Mutating a minibinder against a (2Fe-2S) ferredoxin domain-containing protein

The target was a (2Fe-2S) ferredoxin domain-containing protein from Eubacteriales, possibly just one domain of it, and the binder was a helical design of 69 residues.

Target sequence: MMTIEQLEAERRESRGKVMLRRIGEPSVRVLVSMDDCGIRAGARPVLSALAAEAEKLELPGVLVAATGCVGLCPMEPVVEVFEEGRKTTYVHMTAEKAARVAKEHLAGGRVVAEYTIDSNS

Starting design: SNFKKDIVIDALNLVDGNPSEEVLKLFVKIINDEKIYTIKELKDYSIELLKDYKDDPFVIVHINLLKQQ

Structure prediction before any mutation:
């Protein structure tokens, strides 16, 4: 029977191994910056919208994750999309914008250029 | 085979930071439940058990992982 202490220990032991195992399975990783600044700027609704749209659209091979600070605090909420041969960074994200990114980029293969860091710097 | 543990640990390691004690207790309860044999059963159980924490990043990622299986 597992305890909280055992679960925390296994989490610590598995951190690197999980990364290696997951790289071989999903084709697209979508990371939401979930540091304190991101949470204040509305990162939780963004994460929720991405997860909800990925389910609604039945997007295979799309993994949603939350990461710490990526050094872009003034531009949060920040969403990074990692796919084969391409990294796209979206800034000033909202739940509505996240739903559009899921539909146009994650399902449709078209980057939403107006939300990218390059278009907003 | 402890596939439930593997999925919970994956979710915990896809989110930086520490879950609350309440969320951790519920994850332990999921892992210790002896009546869950399939991904669908785990998903349905997790959604109901974690419904009060549906905005928690660890819960969001856990449910997303189950829906991607």
């Amino acid at each position: 029977m597992m305890t909280i202490e055992q679960l925390e220990a296994e989490r610590r032991e598995s951190r690197g191994k999980v990364m290696l195992r997951r790289i071989g399975e999903p084709s697209v990783r979508v990371l939401v910056s979930m540091d304190d600044c991101g949470i204040r700027a509305g990162a939780r609704p963004v994460l929720s919208a991405l997860a909800a749209e990925a389910e609604k659209l039945e997007l295979p091979g799309v993994l949603v994750a939350a990461t710490g600070c990526v050094g872009l605090c003034p531009m949060e909420p920040v969403v990074e999309v990692f796919e084969e041969g391409r990294k796209t960074t979206y800034v000033h994200m909202t739940a509505e914008k996240a739903a559009r990114v899921a539909k146009e980029h994650l399902a449709g293969g078209r980057v939403v250029a107006e939300y990218t860091i390059d278009s907003n710097s | 085979s402890n596939f439930k543990k593997d999925i919970v640990i994956d979710a915990l390691n896809l989110v930086d930071g520490n879950p609350s004690e309440e969320v951790l207790k519920l994850f332990v309860k999921i892992i210790n439940d002896e009546k869950i044999y399939t991904i669908k059963e785990l998903k349905d159980y997790s959604i109901e058990l974690l419904k009060d924490y549906k905005d928690d990043p660890f819960v969001i990622v856990h449910i997303n992982l189950l829906k991607q299986q």

The binder's first two helices lay against the target's N-terminal helix, around Leu7 and Arg11. Binder residues 14 to 16 ran alongside the target strand bearing Ala66, while the fourth helix reached from target Arg44 to Glu55 and Val62. All structures and binding outcomes here were predicted from modeled complexes, not measured. Each variant was made from and compared with the reference, the best design up to then.

Variant 1 combined Pro19Asp/Lys67Arg. The binder's loop residue Pro19 had grazed target Arg11, and Lys67 in helix 4 had formed a salt bridge with target Glu55. The pair scored about level with the reference and was set aside. Arg67 kept its bridge, and Asp19 made one with Arg11. That attraction may have been offset by the like charge of nearby target Glu8 and the loss of binder Gly17's hydrogen bond to Arg11.

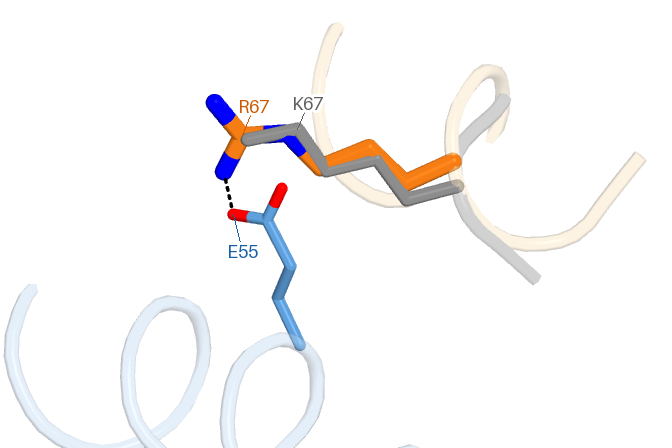
Lys67Arg beside target Glu55, with the old side chain gray, the new one orange and target residues blue. Only one of the repeated predictions is pictured each time, with dashes for its possible hydrogen bonds; the text counts only contacts that most of the models share.

Variant 2 carried Asp16Asn/Ile60Pro. In the binder's first loop, Asp16 had paired with target Arg15 and hydrogen-bonded to Ala66, Thr67 and Gly68; Ile60 in helix 4 had rested on target Leu47 and Ser48. The predicted loss was large, and no reliable binding arrangement emerged. Asparagine lacks aspartate's charge and proline tends to disrupt helices, so either mutation could have been responsible.

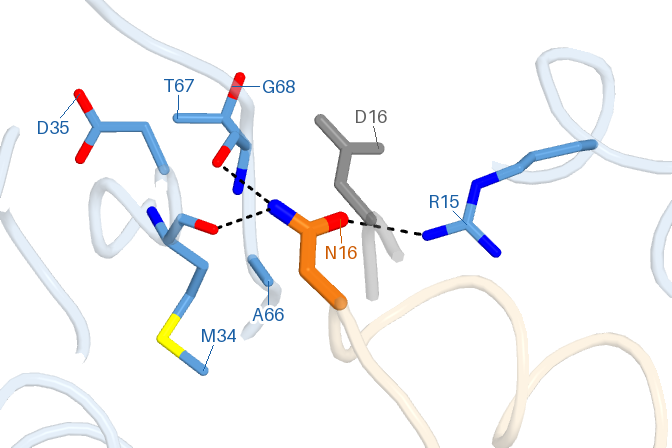
Asp16Asn near target Arg15, Ala66, Thr67 and Gly68.

Variant 3 was Gln68Ser, at the end of binder helix 4, where glutamine had hydrogen-bonded to the backbone of target Val62. It scored below the reference. Serine held no lasting contact with the target, probably because it was too short to reach that backbone.

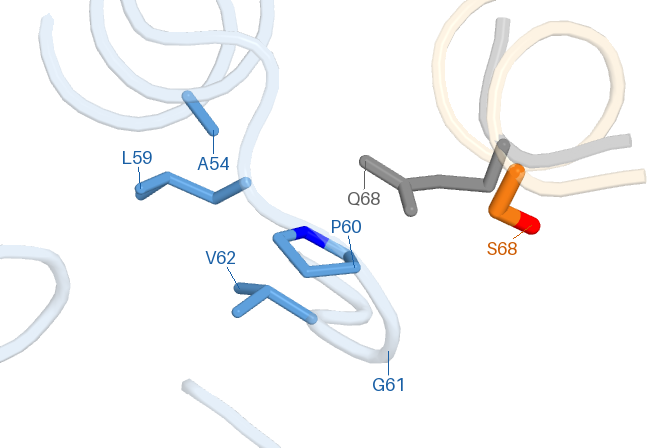
Gln68Ser near target Pro60, Gly61 and Val62.

Variant 4, Glu21Lys, reversed a charge in binder helix 2 at a position with no steady target contact. Predicted binding was essentially unchanged, and the reference stayed. Lysine also found no partner, which suggested that charge mattered little here.

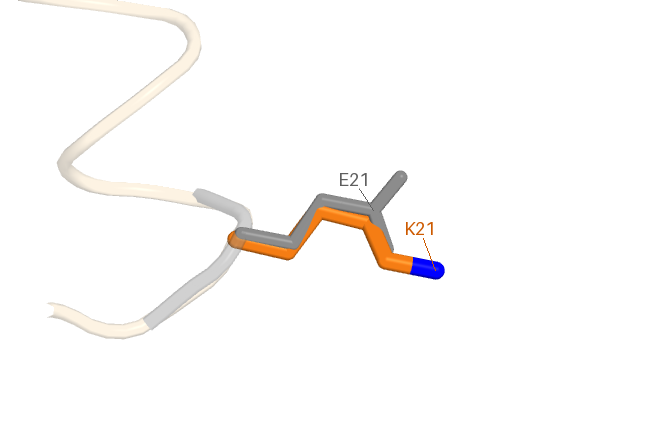
Glu21Lys, with no target residue close enough to show.

Variant 5 joined Ile9Gln/Asn18Tyr. Binder Ile9 in helix 1 had lain against target Leu7 and Glu10, and Asn18 in the loop had hydrogen-bonded to target Arg11. The result was a predicted loss. Gln9 kept both neighbors and added a hydrogen bond to Leu7's backbone, but Tyr18 only brushed Arg11. Despite some new contacts elsewhere, binder Asn13 lost its bond to Arg11's backbone, and binder Asp10 its salt bridge to target Arg21. A looser hold on these arginines may have outweighed the additions.

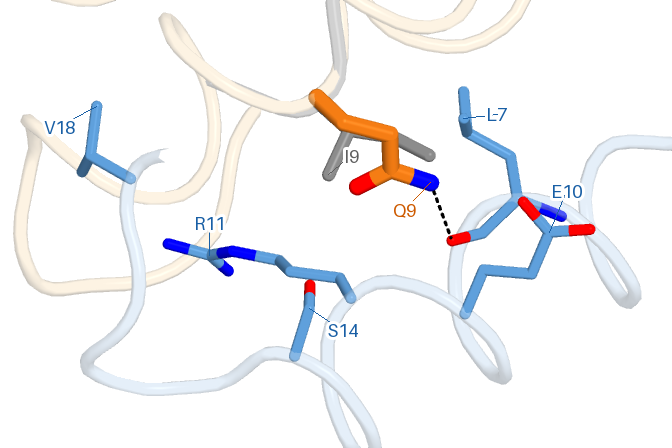
Ile9Gln among target Leu7, Glu10 and Arg11.

Variant 6 introduced Lys25Glu/Asn64Gln. Lys25 in binder helix 2 had leaned on target Ile4, while Asn64 in helix 4 had touched target Val64 and hydrogen-bonded to its backbone. This pair scored above the reference and replaced it, so both mutations were carried forward. Glu25 scarcely reached Ile4, and Gln64 kept the same contacts. Binder Ile7 and Pro57 gained packing on target Arg22 and Leu47, respectively, while binder Asn13 left target Arg15. Glutamine suits helices better than asparagine and may have steadied helix 4, though neither mutation was tested alone.

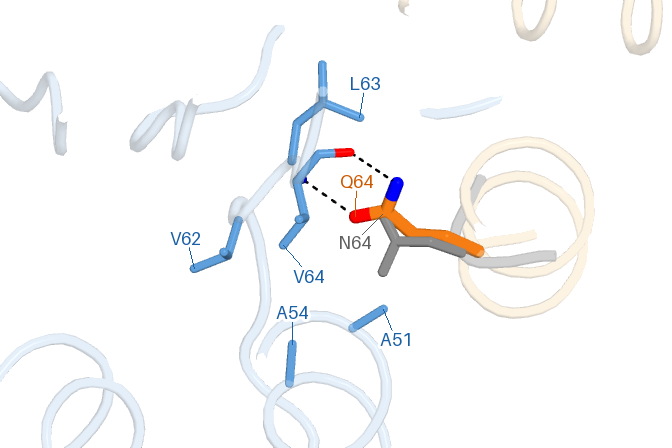
Asn64Gln near target Val62, Leu63 and Val64.

Variant 7 placed Ile9Tyr/Asn13Thr in binder helix 1. Ile9 had contacted target Leu7 and Glu10, and Asn13 had hydrogen-bonded to both the side chain and backbone of target Arg11. The variant fell far below the reference, with no trustworthy model of the complex. Tyrosine may have crowded the target helix, or threonine may have failed to reproduce the amide's bonds.

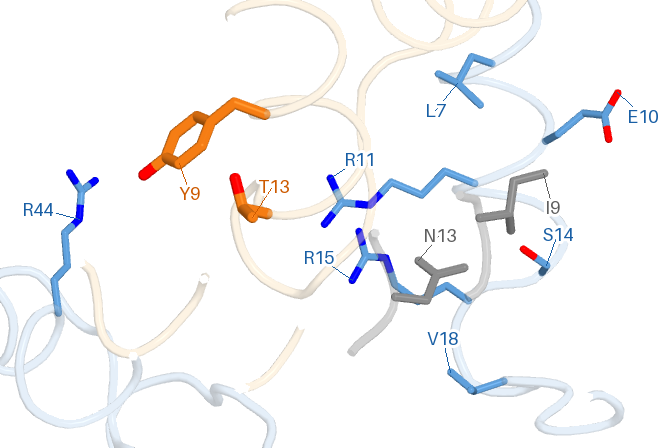
Ile9Tyr/Asn13Thr laid onto the reference's pose, near target Leu7, Glu10, Arg11 and Arg15.

Variant 8 changed the binder's last residue, which had rested against target Arg22, with Gln69Glu. There was no clear predicted gain or loss, and it was not kept. Glu69 did form a salt bridge with Arg22, but charge pairs at a mobile chain end often add little.

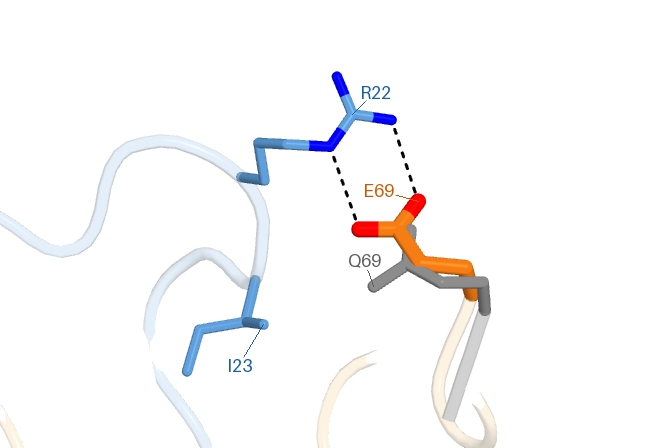
Gln69Glu beside target Arg22 and Ile23.

Variant 9 paired Asn13Lys/Asn18Asp. Binder Asn13 had made two hydrogen bonds to target Arg11, which Asn18 only skimmed in this reference. A predicted loss followed. Asp18 gained a salt bridge to Arg11, but Lys13 gave up both bonds and lay against target Ser14; binder Asp6 also lost its bridge to target Arg21. The new charge pair apparently could not make up for these, and lysine may have been unwelcome among so many arginines.

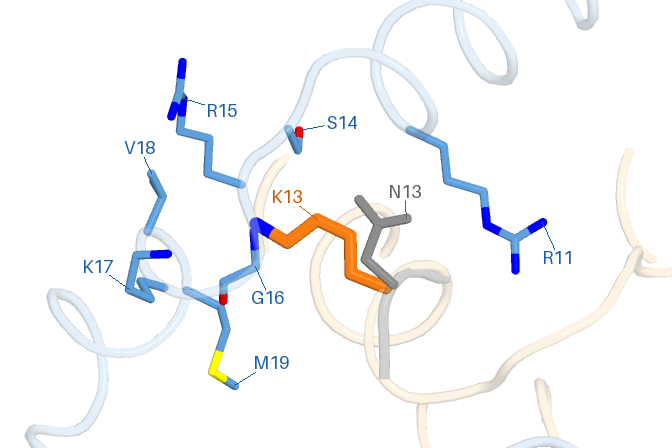
Asn13Lys near target Arg11, Ser14, Arg15 and Val18.

Variant 10 was Asp16Gly alone. The binder's aspartate had made a backbone-to-backbone hydrogen bond with target Ala66 and further bonds to Thr67 and Gly68. It scored far below the reference and could not be placed on the target with confidence. Removing the side chain probably both cost polar contacts and loosened the loop that met the target strand.

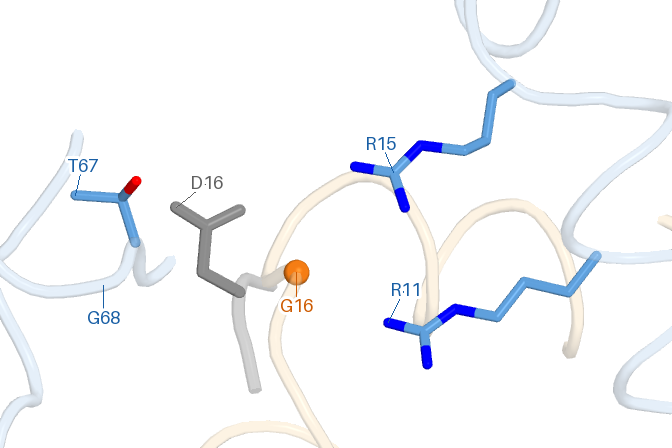
Asp16Gly near target Arg11, Arg15, Thr67 and Gly68.

Variant 11, Asp55Gly, altered the binder loop before helix 4, where aspartate had lightly touched target Arg44 and Ser48. This brought a predicted loss. Gly55 still grazed Arg44, but far away, binder Asp6 and Ile7 lost contacts with target Arg21 and Arg22, respectively. The local contacts explained little; the aspartate may have helped shape the loop.

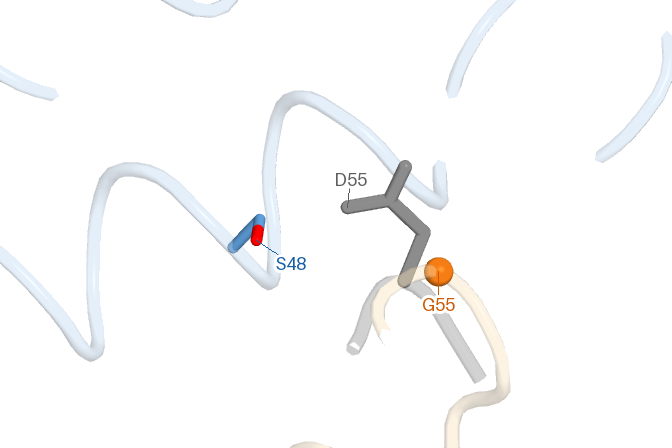
Asp55Gly near target Ser48.

Variant 12 made the substitution Leu24Val in binder helix 2, where leucine had lain against target Glu8. The predicted loss was large, leaving no dependable pose. Valine is shorter and less suited to helices, so it may have weakened the binder's own packing as well as the interface.

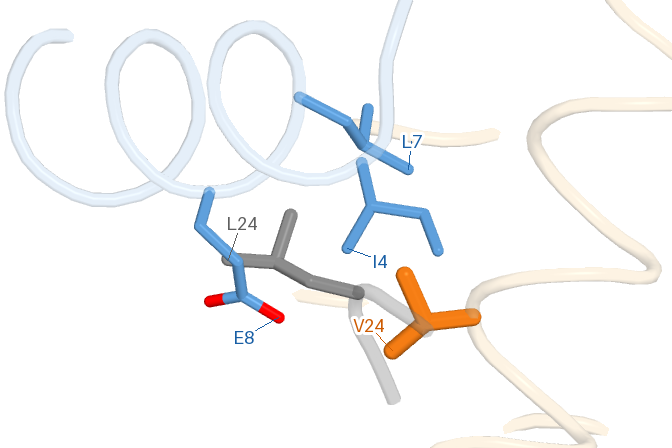
Leu24Val facing target Ile4, Leu7 and Glu8.

Variant 13 contained Asp6Glu/Asp55Phe. Asp6 in binder helix 1 had formed salt bridges with target Arg21 and Arg22, whereas Asp55 had only brushed target Arg44 and Ser48. It scored well below the reference, a large loss, and its placement was uncertain. Glutamate's extra length might have misaligned the bridges, or the loop might again have suffered without its aspartate.

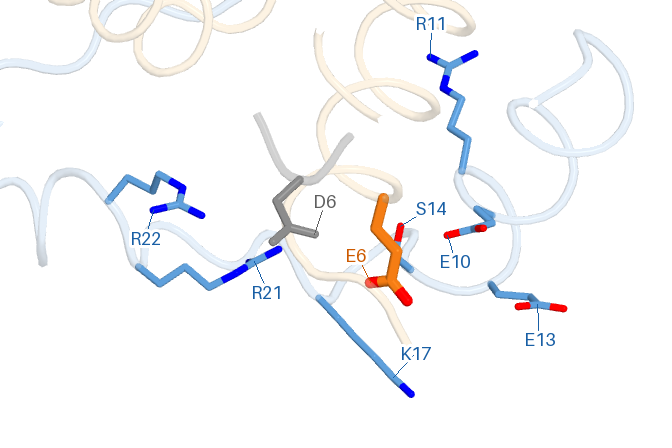
Asp6Glu laid onto the reference's pose, near target Lys17, Arg21 and Arg22.

Variant 14 put Lys5Arg/Asp10Ser in binder helix 1. Lys5 had touched target Met2 and formed a salt bridge with Glu10; Asp10 had contacted target Val18, the backbone of Met19 and the charge of Arg21. The variant scored below the reference. Arg5 kept the bridge but packed less on Glu10. Ser10 retained the Met19 hydrogen bond and touched target Leu20, yet lost Val18 and Arg21. The missing charge was a plausible cause, though binder Asn13 also lost its bond to target Arg11's backbone.

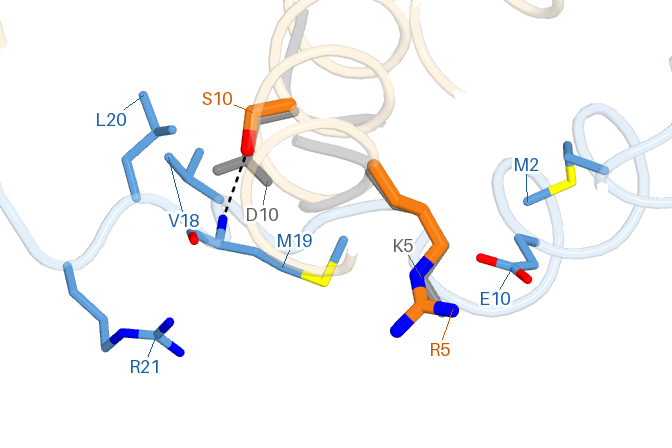
Lys5Arg/Asp10Ser near target Met2, Glu10, Val18, Met19 and Arg21.

Variant 15 combined Asp10Glu/Gln68Ser. Binder Asp10 had engaged target Val18, Met19 and Arg21, and Gln68 had bonded to target Val62's backbone. The outcome was a large predicted loss, without a convincing pose. Gln68Ser alone had cost less on the earlier reference, hinting that glutamate added harm and that length mattered at position 10 as well as charge.

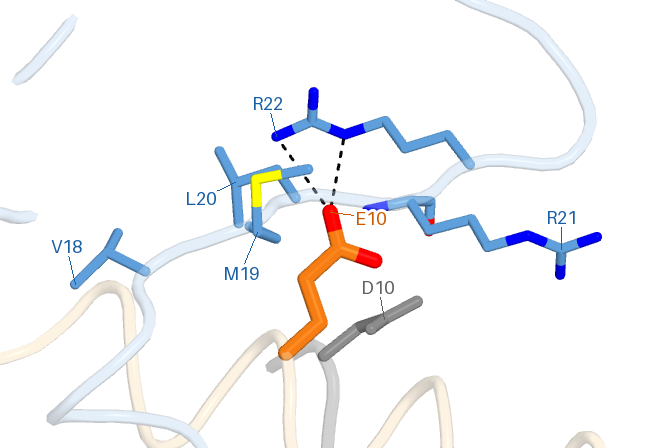
Asp10Glu near target Val18, Met19, Arg21 and Arg22.

Variant 16 was His62Phe, in binder helix 4, where histidine had made no persistent target contact. It gave a large predicted gain and became the reference. Phenylalanine made no such contact either, while binder Ile7 left target Arg22 and binder Asn13 lost its bond to target Arg11's side chain. The contacts therefore did not explain the gain. The more hydrophobic ring may have packed better within the binder.

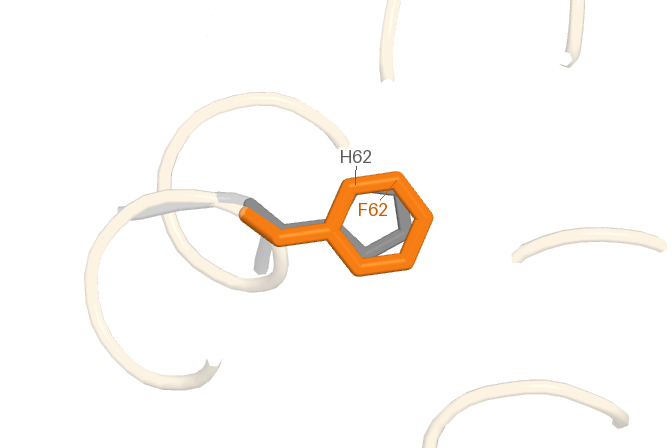
His62Phe, with no target residue near enough to be drawn.

Variant 17 brought Tyr45Phe/Leu50Lys to binder helix 3, where neither residue had consistently touched the target. It scored far below the reference. Phe45 stayed clear of the target and Lys50 formed a salt bridge with target Glu55, but binder Leu14, Ile31 and Pro57 lost packing on target Ala65, Leu7 and Leu47, respectively. Such scattered losses suggested a shift in the binder's fold or seating.

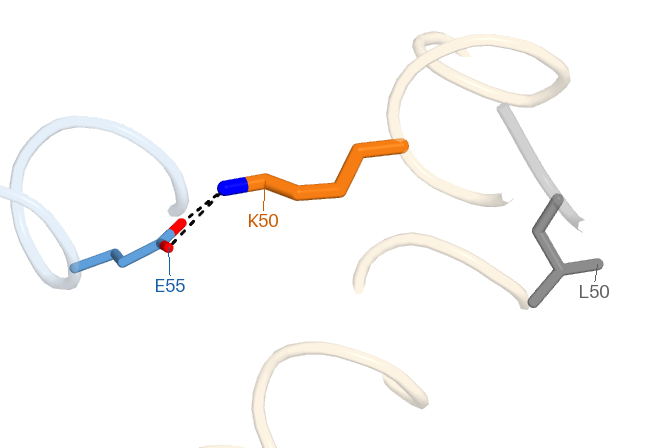
Leu50Lys near target Glu55, with the old binder laid onto the new pose.

The best design overall was variant 16, carrying Lys25Glu/His62Phe/Asn64Gln. It scored far above the start, with a confidently modeled interface.

Final design: SNFKKDIVIDALNLVDGNPSEEVLELFVKIINDEKIYTIKELKDYSIELLKDYKDDPFVIVFIQLLKQQ

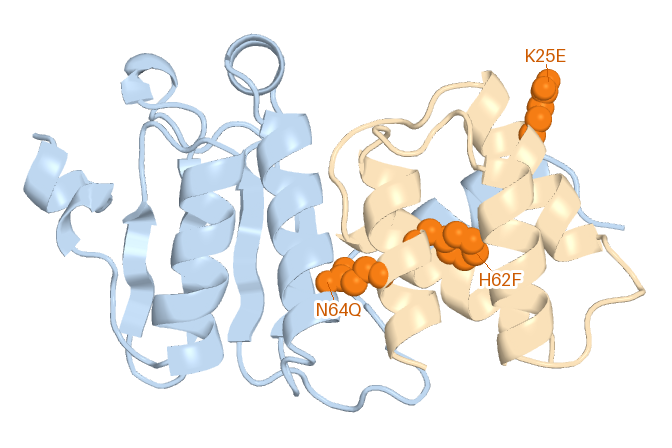
The final complex, with the target pale blue, the binder pale orange and the side chains that differ from the start as orange spheres.

Against this target, the predictions favored a hydrophobic face on the N-terminal helix, supplied by binder Val8, Ile9, Leu12, Leu24, Val28 and Ile31, with the full length of leucine at 24. Binder Leu14 and Asp16 paired with target Ala66 through their backbones, and position 16 favored aspartate over glycine. Binder residues 12, 13, 15 and 17 hydrogen-bonded to target Arg11, while Lys5 and Lys67 met target Glu10 and Glu55. In helix 4, the preferred design had Pro57 and Ile60 on target Leu47, glutamines at 64 and 68 reaching the target's backbone, and phenylalanine at 62, away from direct contact.

The predictions argued against shortening binder Asp16, Leu24, Asp55 or Gln68. Less certainly, since they changed only in pairs, they favored keeping binder Asp6, Ile9, Asp10, Asn13, Tyr45, Leu50 and Ile60. No variant that placed a new salt bridge at a mutated position produced a predicted gain, so preserving the packing and backbone hydrogen bonds looked more promising than adding charge pairs.